# Substitutions in a nanobody designed against a DUF427 protein

The target is a bacterial DUF427 domain-containing protein.

Target sequence: MSMRPPAQPPGPGQESVWDYPRPPRLEPFDGTITVELGGTVIASTDRGWRVLETSHPPTYYLPREAFAPGALRDAPGSSWCEWKGQARYYDLVTEARTAPQAAWTYPAPTRGFESIAGAIAVMAGQVDRCTVNGETVEPQPGGFYGGWITSWIVGPFKGVPGSMGW

Starting nanobody, numbered sequentially along the chain: QVQLVESGGGLVQAGGSLRLSCAASRSGVRLNIMGWYRQAPGKQRELVADIMIDGTTFYADSVKGRFTIARDNAKNTAYLQMNSLKPEDTAVYYCNALRPGPDGGELWGQGTQVTVSS

In silico complex, binder last:
């Protein structure tokens, strides 16, 4: 309650992350998403999904087929999300660069998230560049969650100093 | 499976000091933000301090100048040095950490009691 910062109302065409729900909501996204690593585009799609959660920029999920062959390599480890289930990690791989554990998937997501089964999300701060509708994404601060900041998404965003309670 | 383990709580007289520690149970885990909350009986849990992986800190106004947070990234450990303790600092102190990942990345310790006698 007292840990919630004052949120400014969004302007026309903008979304406030403080209007997003908790628990999170999954929705389809009909825009263009790209991921670049090692000087190449390793993923491109014109449709995917967004996960929306209070205080977080949207996390984008891309269909697995959007990734270039060989770009996804199984990585060790797993984690548990109380809302989405067990996640598995991938390294993102190109000839020039490997980004360890830079991507993840939910192979068997919980009720409400079935549409993203096998879809891939990427930590924007661990790759060269991510875009949404041609706009370069800024990674969510703090490096802990996979939110992608674009010009129509307004914060403040969880991940800055003092934001742990948000 | 990663757990946070707190230590260093106890009973101390007003004006005294305590040092809390919070360590991750496994090596190789990256904890981007570590911090401390506290909860006194009948009150809501409040953020006391946090520290980013790069060392940037935040302190609640009620503890500024008295408490210092630090971290040792090699050991995945955060420390809260609590000086000039007051009876109103009496609470259960919970370690909290945010790690990268799809699970929202939030870890909590079990809590350690700090009691400041007048």
């Amino acid at each position: 309650m007292s840990m919630r910062p004052p949120a400014q109302p969004p302007g026309p065409g903008q979304e406030s992350v403080w209007d997003y729900p908790r628990p999170p909501r999954l929705e389809p996204f009909d825009g263009t998403i790209t991921v670049e690593l090692g000087g190449t585009v390793i993923a491109s799609t014109d449709r995917g999904w967004r996960v929306l959660e209070t205080s977080h920029p949207p996390t984008y999920y891309l269909p697995r087929e959007a990734f270039a062959p060989g770009a996804l390599r199984d990585a060790p480890g797993s984690s548990w999300c109380e809302w989405k289930g067990q996640a598995r990690y991938y390294d993102l791989v190109t000839e020039a660069r490997t980004a360890p554990q830079a991507a993840w998937t939910y192979p068997a997501p919980t009720r409400g998230f079935e549409s993203i089964a096998g879809a891939i999300a990427v930590m924007a701060g661990q790759v060269d560049r991510c875009t949404v509708n041609g706009e370069t994404v800024e990674p969510q601060p703090g490096g802990f969650y996979g939110g992608w900041i674009t010009s129509w998404i307004v914060g403040p965003f969880k991940g800055v100093p003092g934001s742990m309670g948000w | 499976q990663v757990q946070l383990v707190e230590s260093g709580g106890g009973l101390v007289q007003a004006g005294g000091s305590l040092r809390l520690s919070c360590a991750a149970s496994r090596s190789g885990v990256r904890l981007n933000i570590m911090g401390w909350y506290r909860q006194a009986p009948g009150k809501q849990r409040e953020l006391v301090a946090d520290i980013m992986i790069d060392g940037t800190t935040f302190y609640a106004d009620s503890v500024k100048g008295r408490f210092t947070i630090a971290r040792d990234n090699a050991k995945n450990t955060a420390y809260l040095q609590m000086n000039s303790l007051k009876p109103e600092d009496t609470a259960v102190y919970y370690c909290n950490a945010l790690r990268p990942g799809p699970d929202g990345g939030e870890l909590w310790g079990q809590g350690t009691q700090v009691t400041v006698s007048s």

All structures and outcomes here are computational predictions, and none has been confirmed by experiment.

## 1. p.Leu98Val

Leu98, in the binder's CDR3, lies against target Phe144, Lys158 and Met164. The valine mutant scores below the starting design, which remains the current lead. It cannot be placed reliably on the target, but a shorter, β-branched side chain probably fills this space less well than leucine.

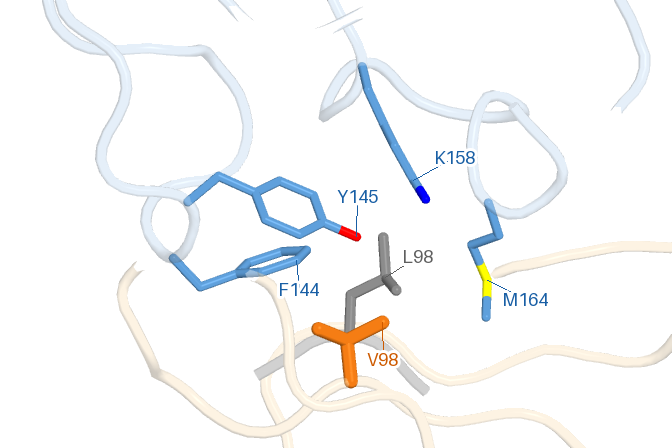
The p.Leu98Val site, with the old side chain gray, the new one orange, and target Phe144, Lys158 and Met164 blue. Throughout, dashed lines are the polar contacts of just the one model drawn; a bond that most other predictions lack is treated as absent in the text.

## 2. p.Arg99Lys

The next CDR3 residue, Arg99, only grazes target Ser79 and Phe144. Lysine is predicted to be tolerated, with no real change, and is not carried forward. It makes the same marginal contacts, so one long, positive side chain seems able to replace the other.

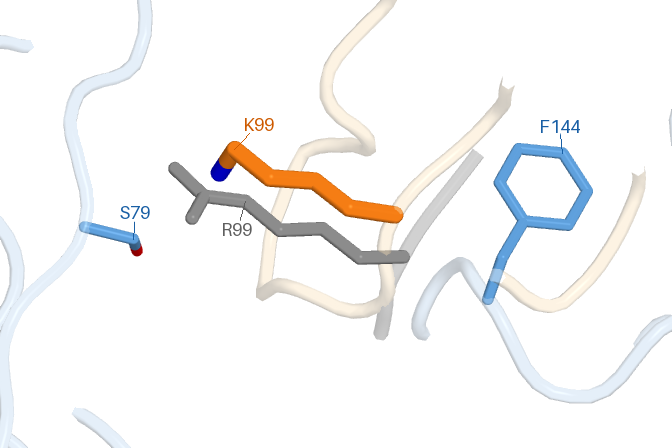
Binder p.Arg99Lys beside target Ser79 and Phe144.

## 3. p.Asn32Tyr/p.Phe58Asn

Asn32 in CDR1 hydrogen-bonds to the backbone of target Gly142 and Gly143 and touches Gly143 and Phe144, while Phe58 in CDR2 covers target Pro161 and Gly162. The double mutant underperforms in silico and is dropped. Its binding mode is uncertain. Tyrosine may be too large to reproduce the hydrogen bonds, and asparagine too small to replace the ring, but the two effects cannot be separated.

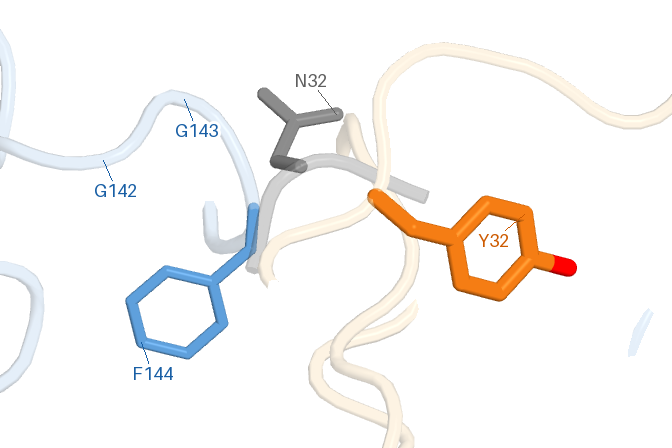
Binder p.Asn32Tyr, overlaid on the earlier pose, with target Gly142, Gly143 and Phe144.

## 4. p.Arg99Leu

This substitution removes the charge of binder Arg99, at the fringe of target Ser79 and Phe144. It is predicted to weaken binding, so arginine stays. No dependable complex emerges, and arginine's sparse contacts do not explain the loss. Since lysine is tolerated, the loop may prefer a long, charged residue here.

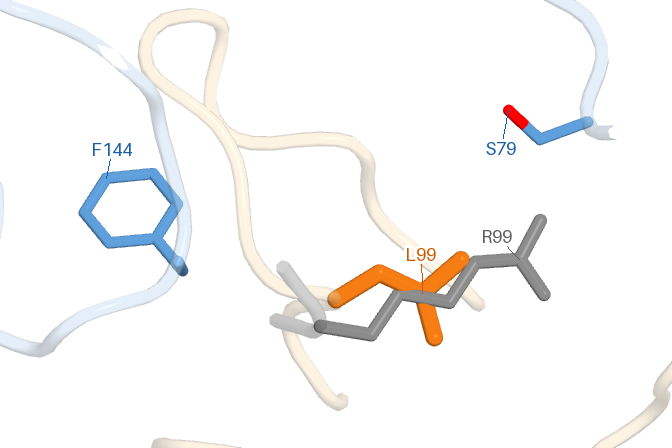
Binder p.Arg99Leu, superposed on the earlier pose, near target Ser79 and Phe144.

## 5. p.Asp50His

Asp50 in CDR2 hydrogen-bonds to the backbone of target Gly162 and rests against Met164. Histidine brings a predicted loss and is not kept. The mutant's orientation is unresolved, but an imidazole ring probably cannot accept that hydrogen bond from the same position as the compact carboxylate.

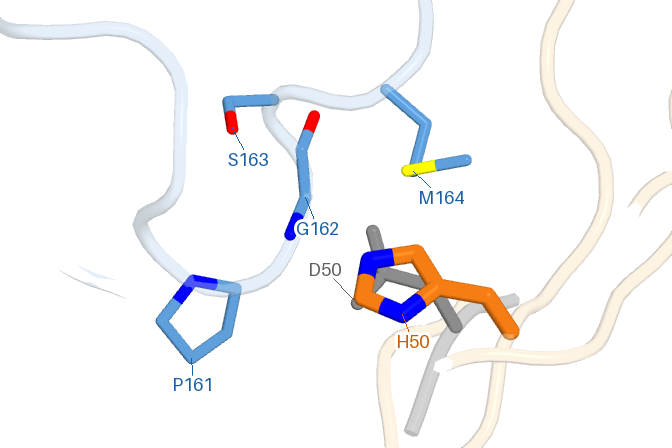
Binder p.Asp50His with target Pro161, Gly162, Ser163 and Met164.

## 6. p.Gly101Ser

Gly101 in CDR3 forms a main-chain hydrogen bond with the backbone of target Phe144. The serine mutant scores about level with the current lead, which is retained. The bond persists, as it needs no side chain, and the small hydroxyl group appears to add nothing useful.

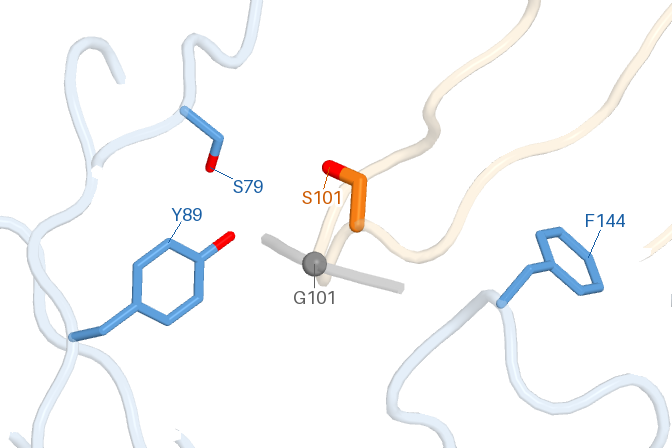
Binder p.Gly101Ser among target Ser79, Tyr89 and Phe144.

## 7. p.Ile33Ala/p.Phe58Asn

Ile33 in CDR1 contacts target Phe144, Gly159 and Met164, and binder Phe58 lies over target Pro161 and Gly162. Together the substitutions score below the current lead, and neither is adopted. The complex is poorly defined. Both remove nonpolar surface, a plausible cause, although neither is tested alone.

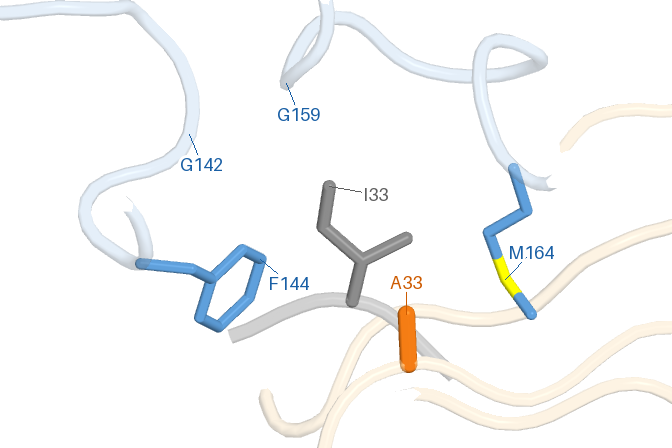
Binder p.Ile33Ala with target Phe144, Gly159 and Met164.

## 8. p.Leu98Gln

Here an amide replaces binder Leu98 amid target Phe144, Lys158 and Met164. The mutant underperforms in silico, leaving leucine in place. There is no trustworthy geometry to inspect, but this result and the valine one suggest that the site needs both leucine's shape and its nonpolar character.

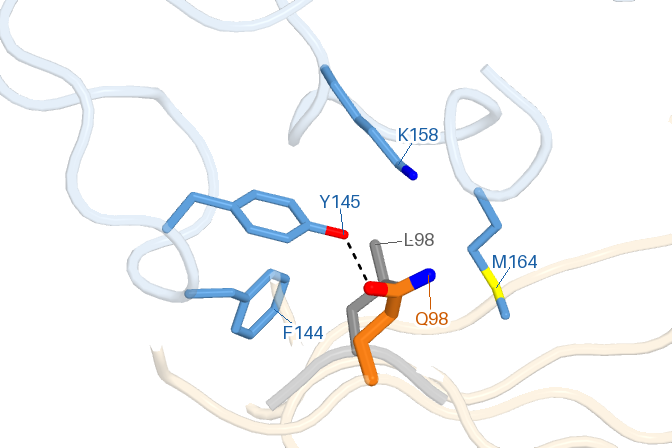
Binder p.Leu98Gln with target Phe144, Tyr145, Lys158 and Met164.

## 9. p.Gly35Tyr

Gly35, at the end of CDR1, makes only glancing contact with target Met164. Tyrosine is predicted to be damaging and is set aside. The mutant finds no convincing placement. A large ring probably crowds the space where neighbouring binder side chains receive the methionine.

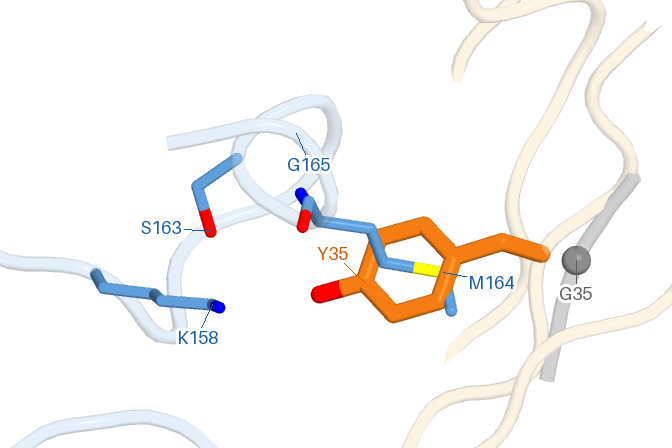
Binder p.Gly35Tyr, laid onto the earlier pose, near target Ser163, Met164 and Gly165.

## 10. p.Gly104Asp

Gly104 in CDR3 just brushes target Phe144 and Tyr145. Aspartate is predicted to strengthen binding, and this mutant becomes the current lead. Asp104 forms a salt bridge with target Lys158 and a hydrogen bond with target His56, lying against both. Binder Glu106 also gains a hydrogen bond to the backbone of target Gly165. These polar contacts apparently outweigh the nearby negative charge of target Glu53.

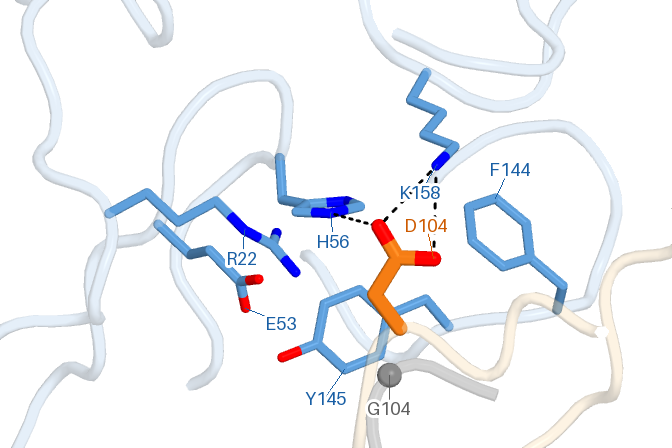
Binder p.Gly104Asp with target Glu53, His56, Phe144, Tyr145 and Lys158.

## 11. p.Ala97Arg

Ala97 in CDR3 scarcely reaches target Met164. Arginine causes a large predicted loss against the new lead and is discarded. No reliable arrangement is found, and so slight a contact cannot account for the effect. This position usually points into the nanobody's own structure, where a long, charged side chain could disturb the base of CDR3.

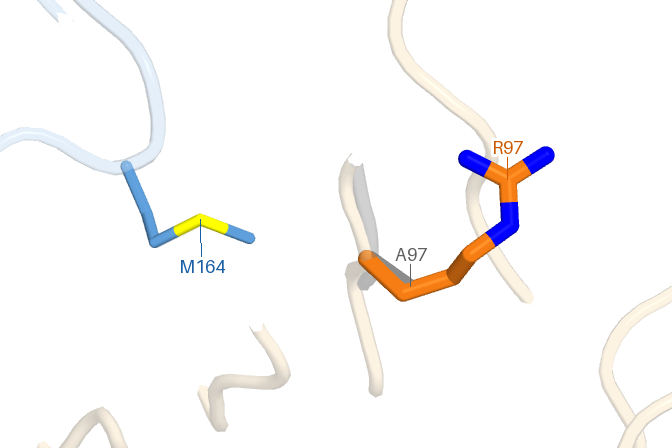
Binder p.Ala97Arg, overlaid on the earlier pose, beside target Met164.

## 12. p.Pro102Asp

Pro102 in CDR3 nestles against target Ala87, Tyr89, Trp104 and Tyr106. The aspartate mutant scores far below the current lead, so proline remains. Its contacts cannot be assigned with confidence. A carboxylate is probably a poor match for this largely aromatic patch, and losing the proline ring may also loosen the loop.

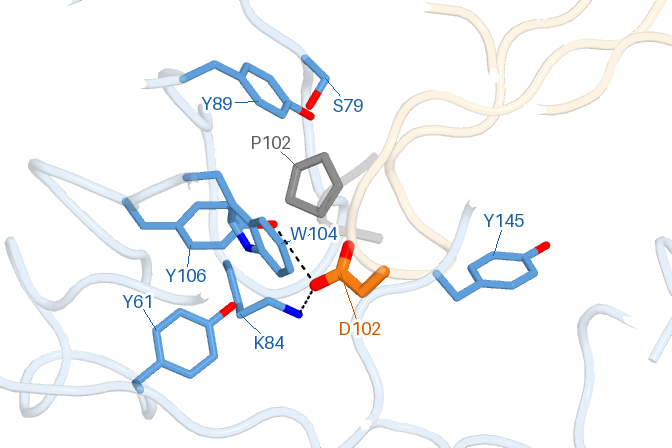
Binder p.Pro102Asp with target Tyr89, Trp104 and Tyr106.

## 13. p.Leu98Met/p.Asp104Leu

Binder Leu98 touches target Phe144, Lys158 and Met164, while binder Asp104 bonds to target His56 and Lys158. The pair is predicted to weaken binding and is not carried forward. The docking is uncertain. Leucine at 104 cannot make the salt bridge, and flexible methionine may fit less well at 98, so either could be responsible.

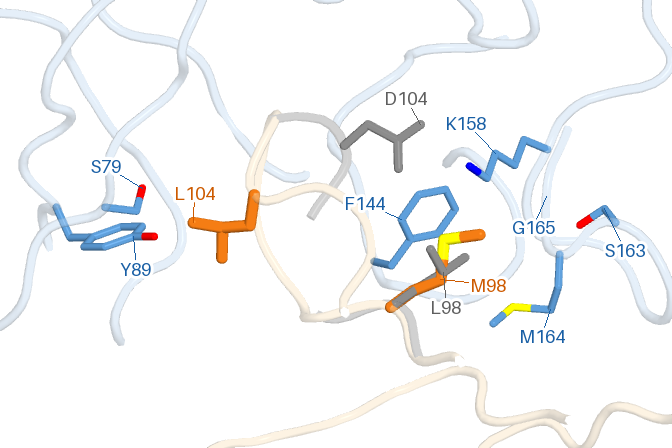
Binder p.Leu98Met/p.Asp104Leu, superposed on the earlier pose, with target Phe144, Lys158 and Met164.

## 14. p.Leu98Met/p.Asp104Tyr

Methionine again replaces binder Leu98 beside target Phe144 and Met164, and tyrosine now replaces the aspartate paired with target His56 and Lys158. This mutant underperforms by a wide margin in silico, and the current lead stands. It too lacks a credible pose. Only residue 104 differs from the previous mutant, so tyrosine seems more costly than leucine in this background, perhaps through its bulk.

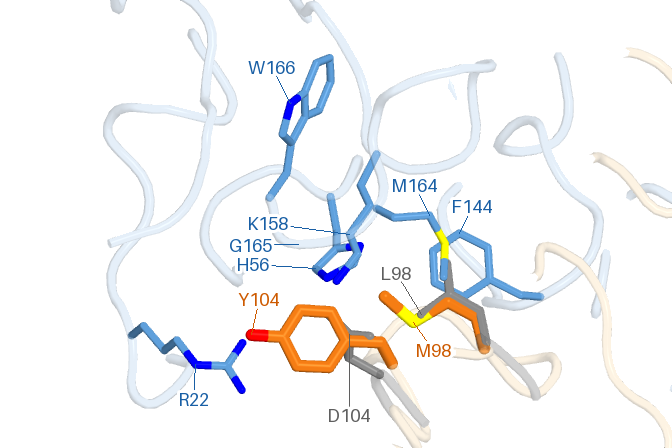
Binder p.Leu98Met/p.Asp104Tyr, laid onto the earlier pose, with target His56, Phe144, Lys158 and Met164.

## 15. p.Asn96Leu

Asn96, at the start of CDR3, sits against target Met164. Leucine gives a predicted gain and joins Asp104 in the current lead. It contacts the same methionine, while binder Asn32 loses its packing against target Gly143. The likely benefit is chemical matching, since a hydrocarbon of similar size replaces a polar amide beside a nonpolar thioether.

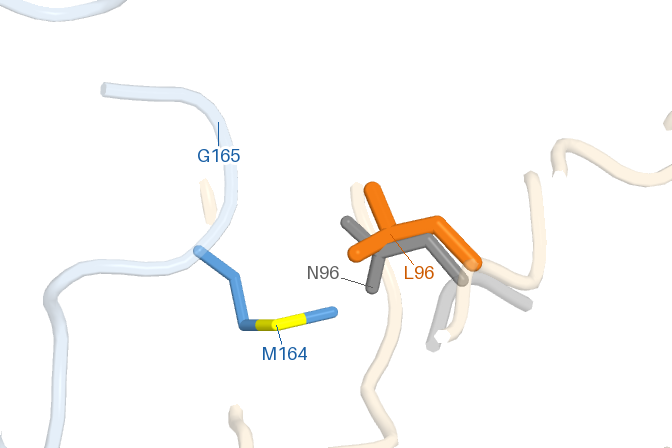
Binder p.Asn96Leu beside target Met164 and Gly165.

## 16. p.Gly101Tyr/p.Asp104Gly

Binder Gly101 offers only its backbone hydrogen bond to target Phe144, whereas binder Asp104 engages target His56 and Lys158. The double mutant outperforms the current lead in silico and replaces it, keeping Leu96.

Tyr101 preserves the backbone bond and settles among target Tyr89, Trp104, Met123, Phe144 and Tyr145. Its hydroxyl hydrogen-bonds to target Gln126 and the backbone of target Gln101, and its main chain bonds to target Tyr89. Gly104 goes back to skimming target Phe144 and Tyr145.

Elsewhere, binder Ile33 gains contact with target Phe144, and binder Leu47 with target Met164. Binder Tyr37 trades a hydrogen bond to the backbone of target Met164 for one to Gly165. Binder Pro102 and Glu106 lose hydrogen bonds to target Tyr106 and Gly165, respectively. Filling an aromatic pocket while satisfying the hydroxyl plausibly helps, but the gain belongs to the two substitutions together.

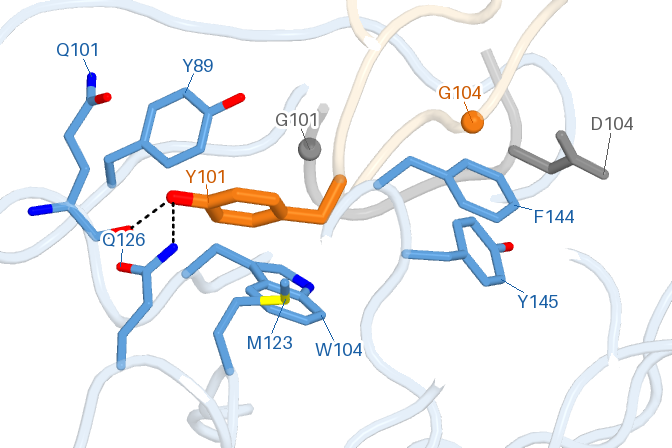
Binder p.Gly101Tyr/p.Asp104Gly with target Tyr89, Gln101, Trp104, Met123, Gln126, Phe144 and Tyr145.

## 17. p.Gly104Asp

Binder Gly104, lightly touching target Phe144 and Tyr145, changes to aspartate again, now alongside Leu96 and Tyr101. The mutant scores below the current lead, so glycine stays. This time Asp104 lies against target Cys81 and bonds to neither His56 nor Lys158. With Tyr101 in place, the loop may be unable to bring the carboxylate to those partners, leaving its charge uncompensated.

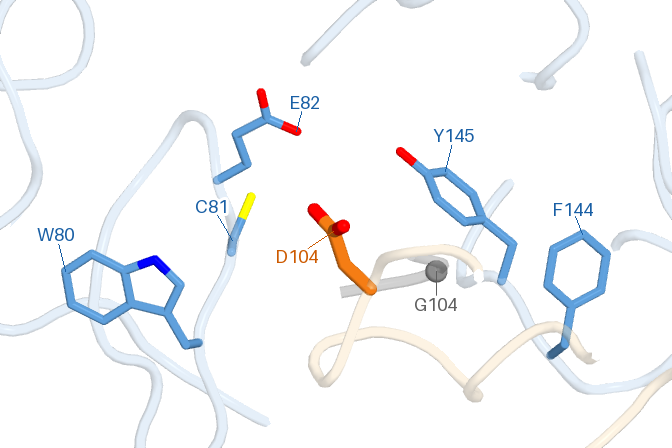
Binder p.Gly104Asp with target Trp80, Cys81, Glu82, Phe144 and Tyr145.

## What the predictions favor

The best design overall is mutant 16, which differs from the start by p.Asn96Leu/p.Gly101Tyr. It scores far above the starting nanobody, although its interface is predicted with only moderate confidence.

Final sequence: QVQLVESGGGLVQAGGSLRLSCAASRSGVRLNIMGWYRQAPGKQRELVADIMIDGTTFYADSVKGRFTIARDNAKNTAYLQMNSLKPEDTAVYYCLALRPYPDGGELWGQGTQVTVSS

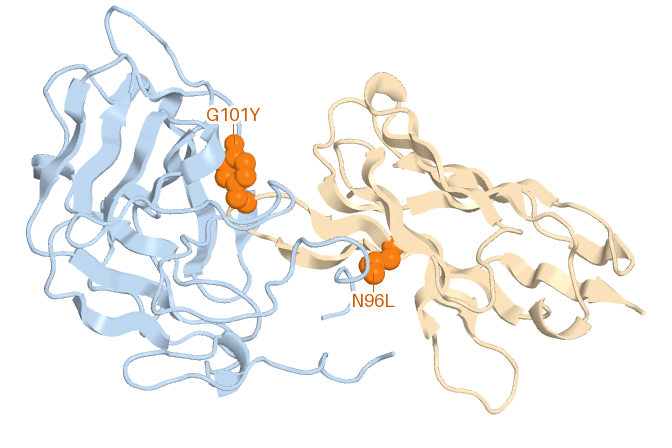
The whole final complex, with the target pale blue, the binder pale orange and the side chains that differ from the start as orange spheres.

The predictions favor a close, nonpolar fit around target Phe144 and Met164. Binder Ile33 and Leu98 touch both, and Tyr37, Leu47 and Leu96 add to the methionine's surroundings. Leucine is preferred to asparagine at 96, and to valine or glutamine at 98. Against the aromatic patch around target Tyr89 and Trp104, the favored loop carries Pro102 and Tyr101, whose ring packs while its hydroxyl finds polar partners.

Compact polar side chains hold the target's backbone, with binder Asn32 at target Gly142 and Gly143, and binder Asp50 at target Gly162. Binder Phe58 covers target Pro161, and in the final model binder Arg30 hydrogen-bonds to target Tyr89, though neither contribution is tested alone.

On the binder, the predictions argue against tyrosine at 35, histidine at 50, arginine at 97 and aspartate at 102, and prefer arginine or lysine to leucine at 99. Position 104 depends on context: aspartate is favored when it reaches target His56 and Lys158, and glycine once Leu96 and Tyr101 are present.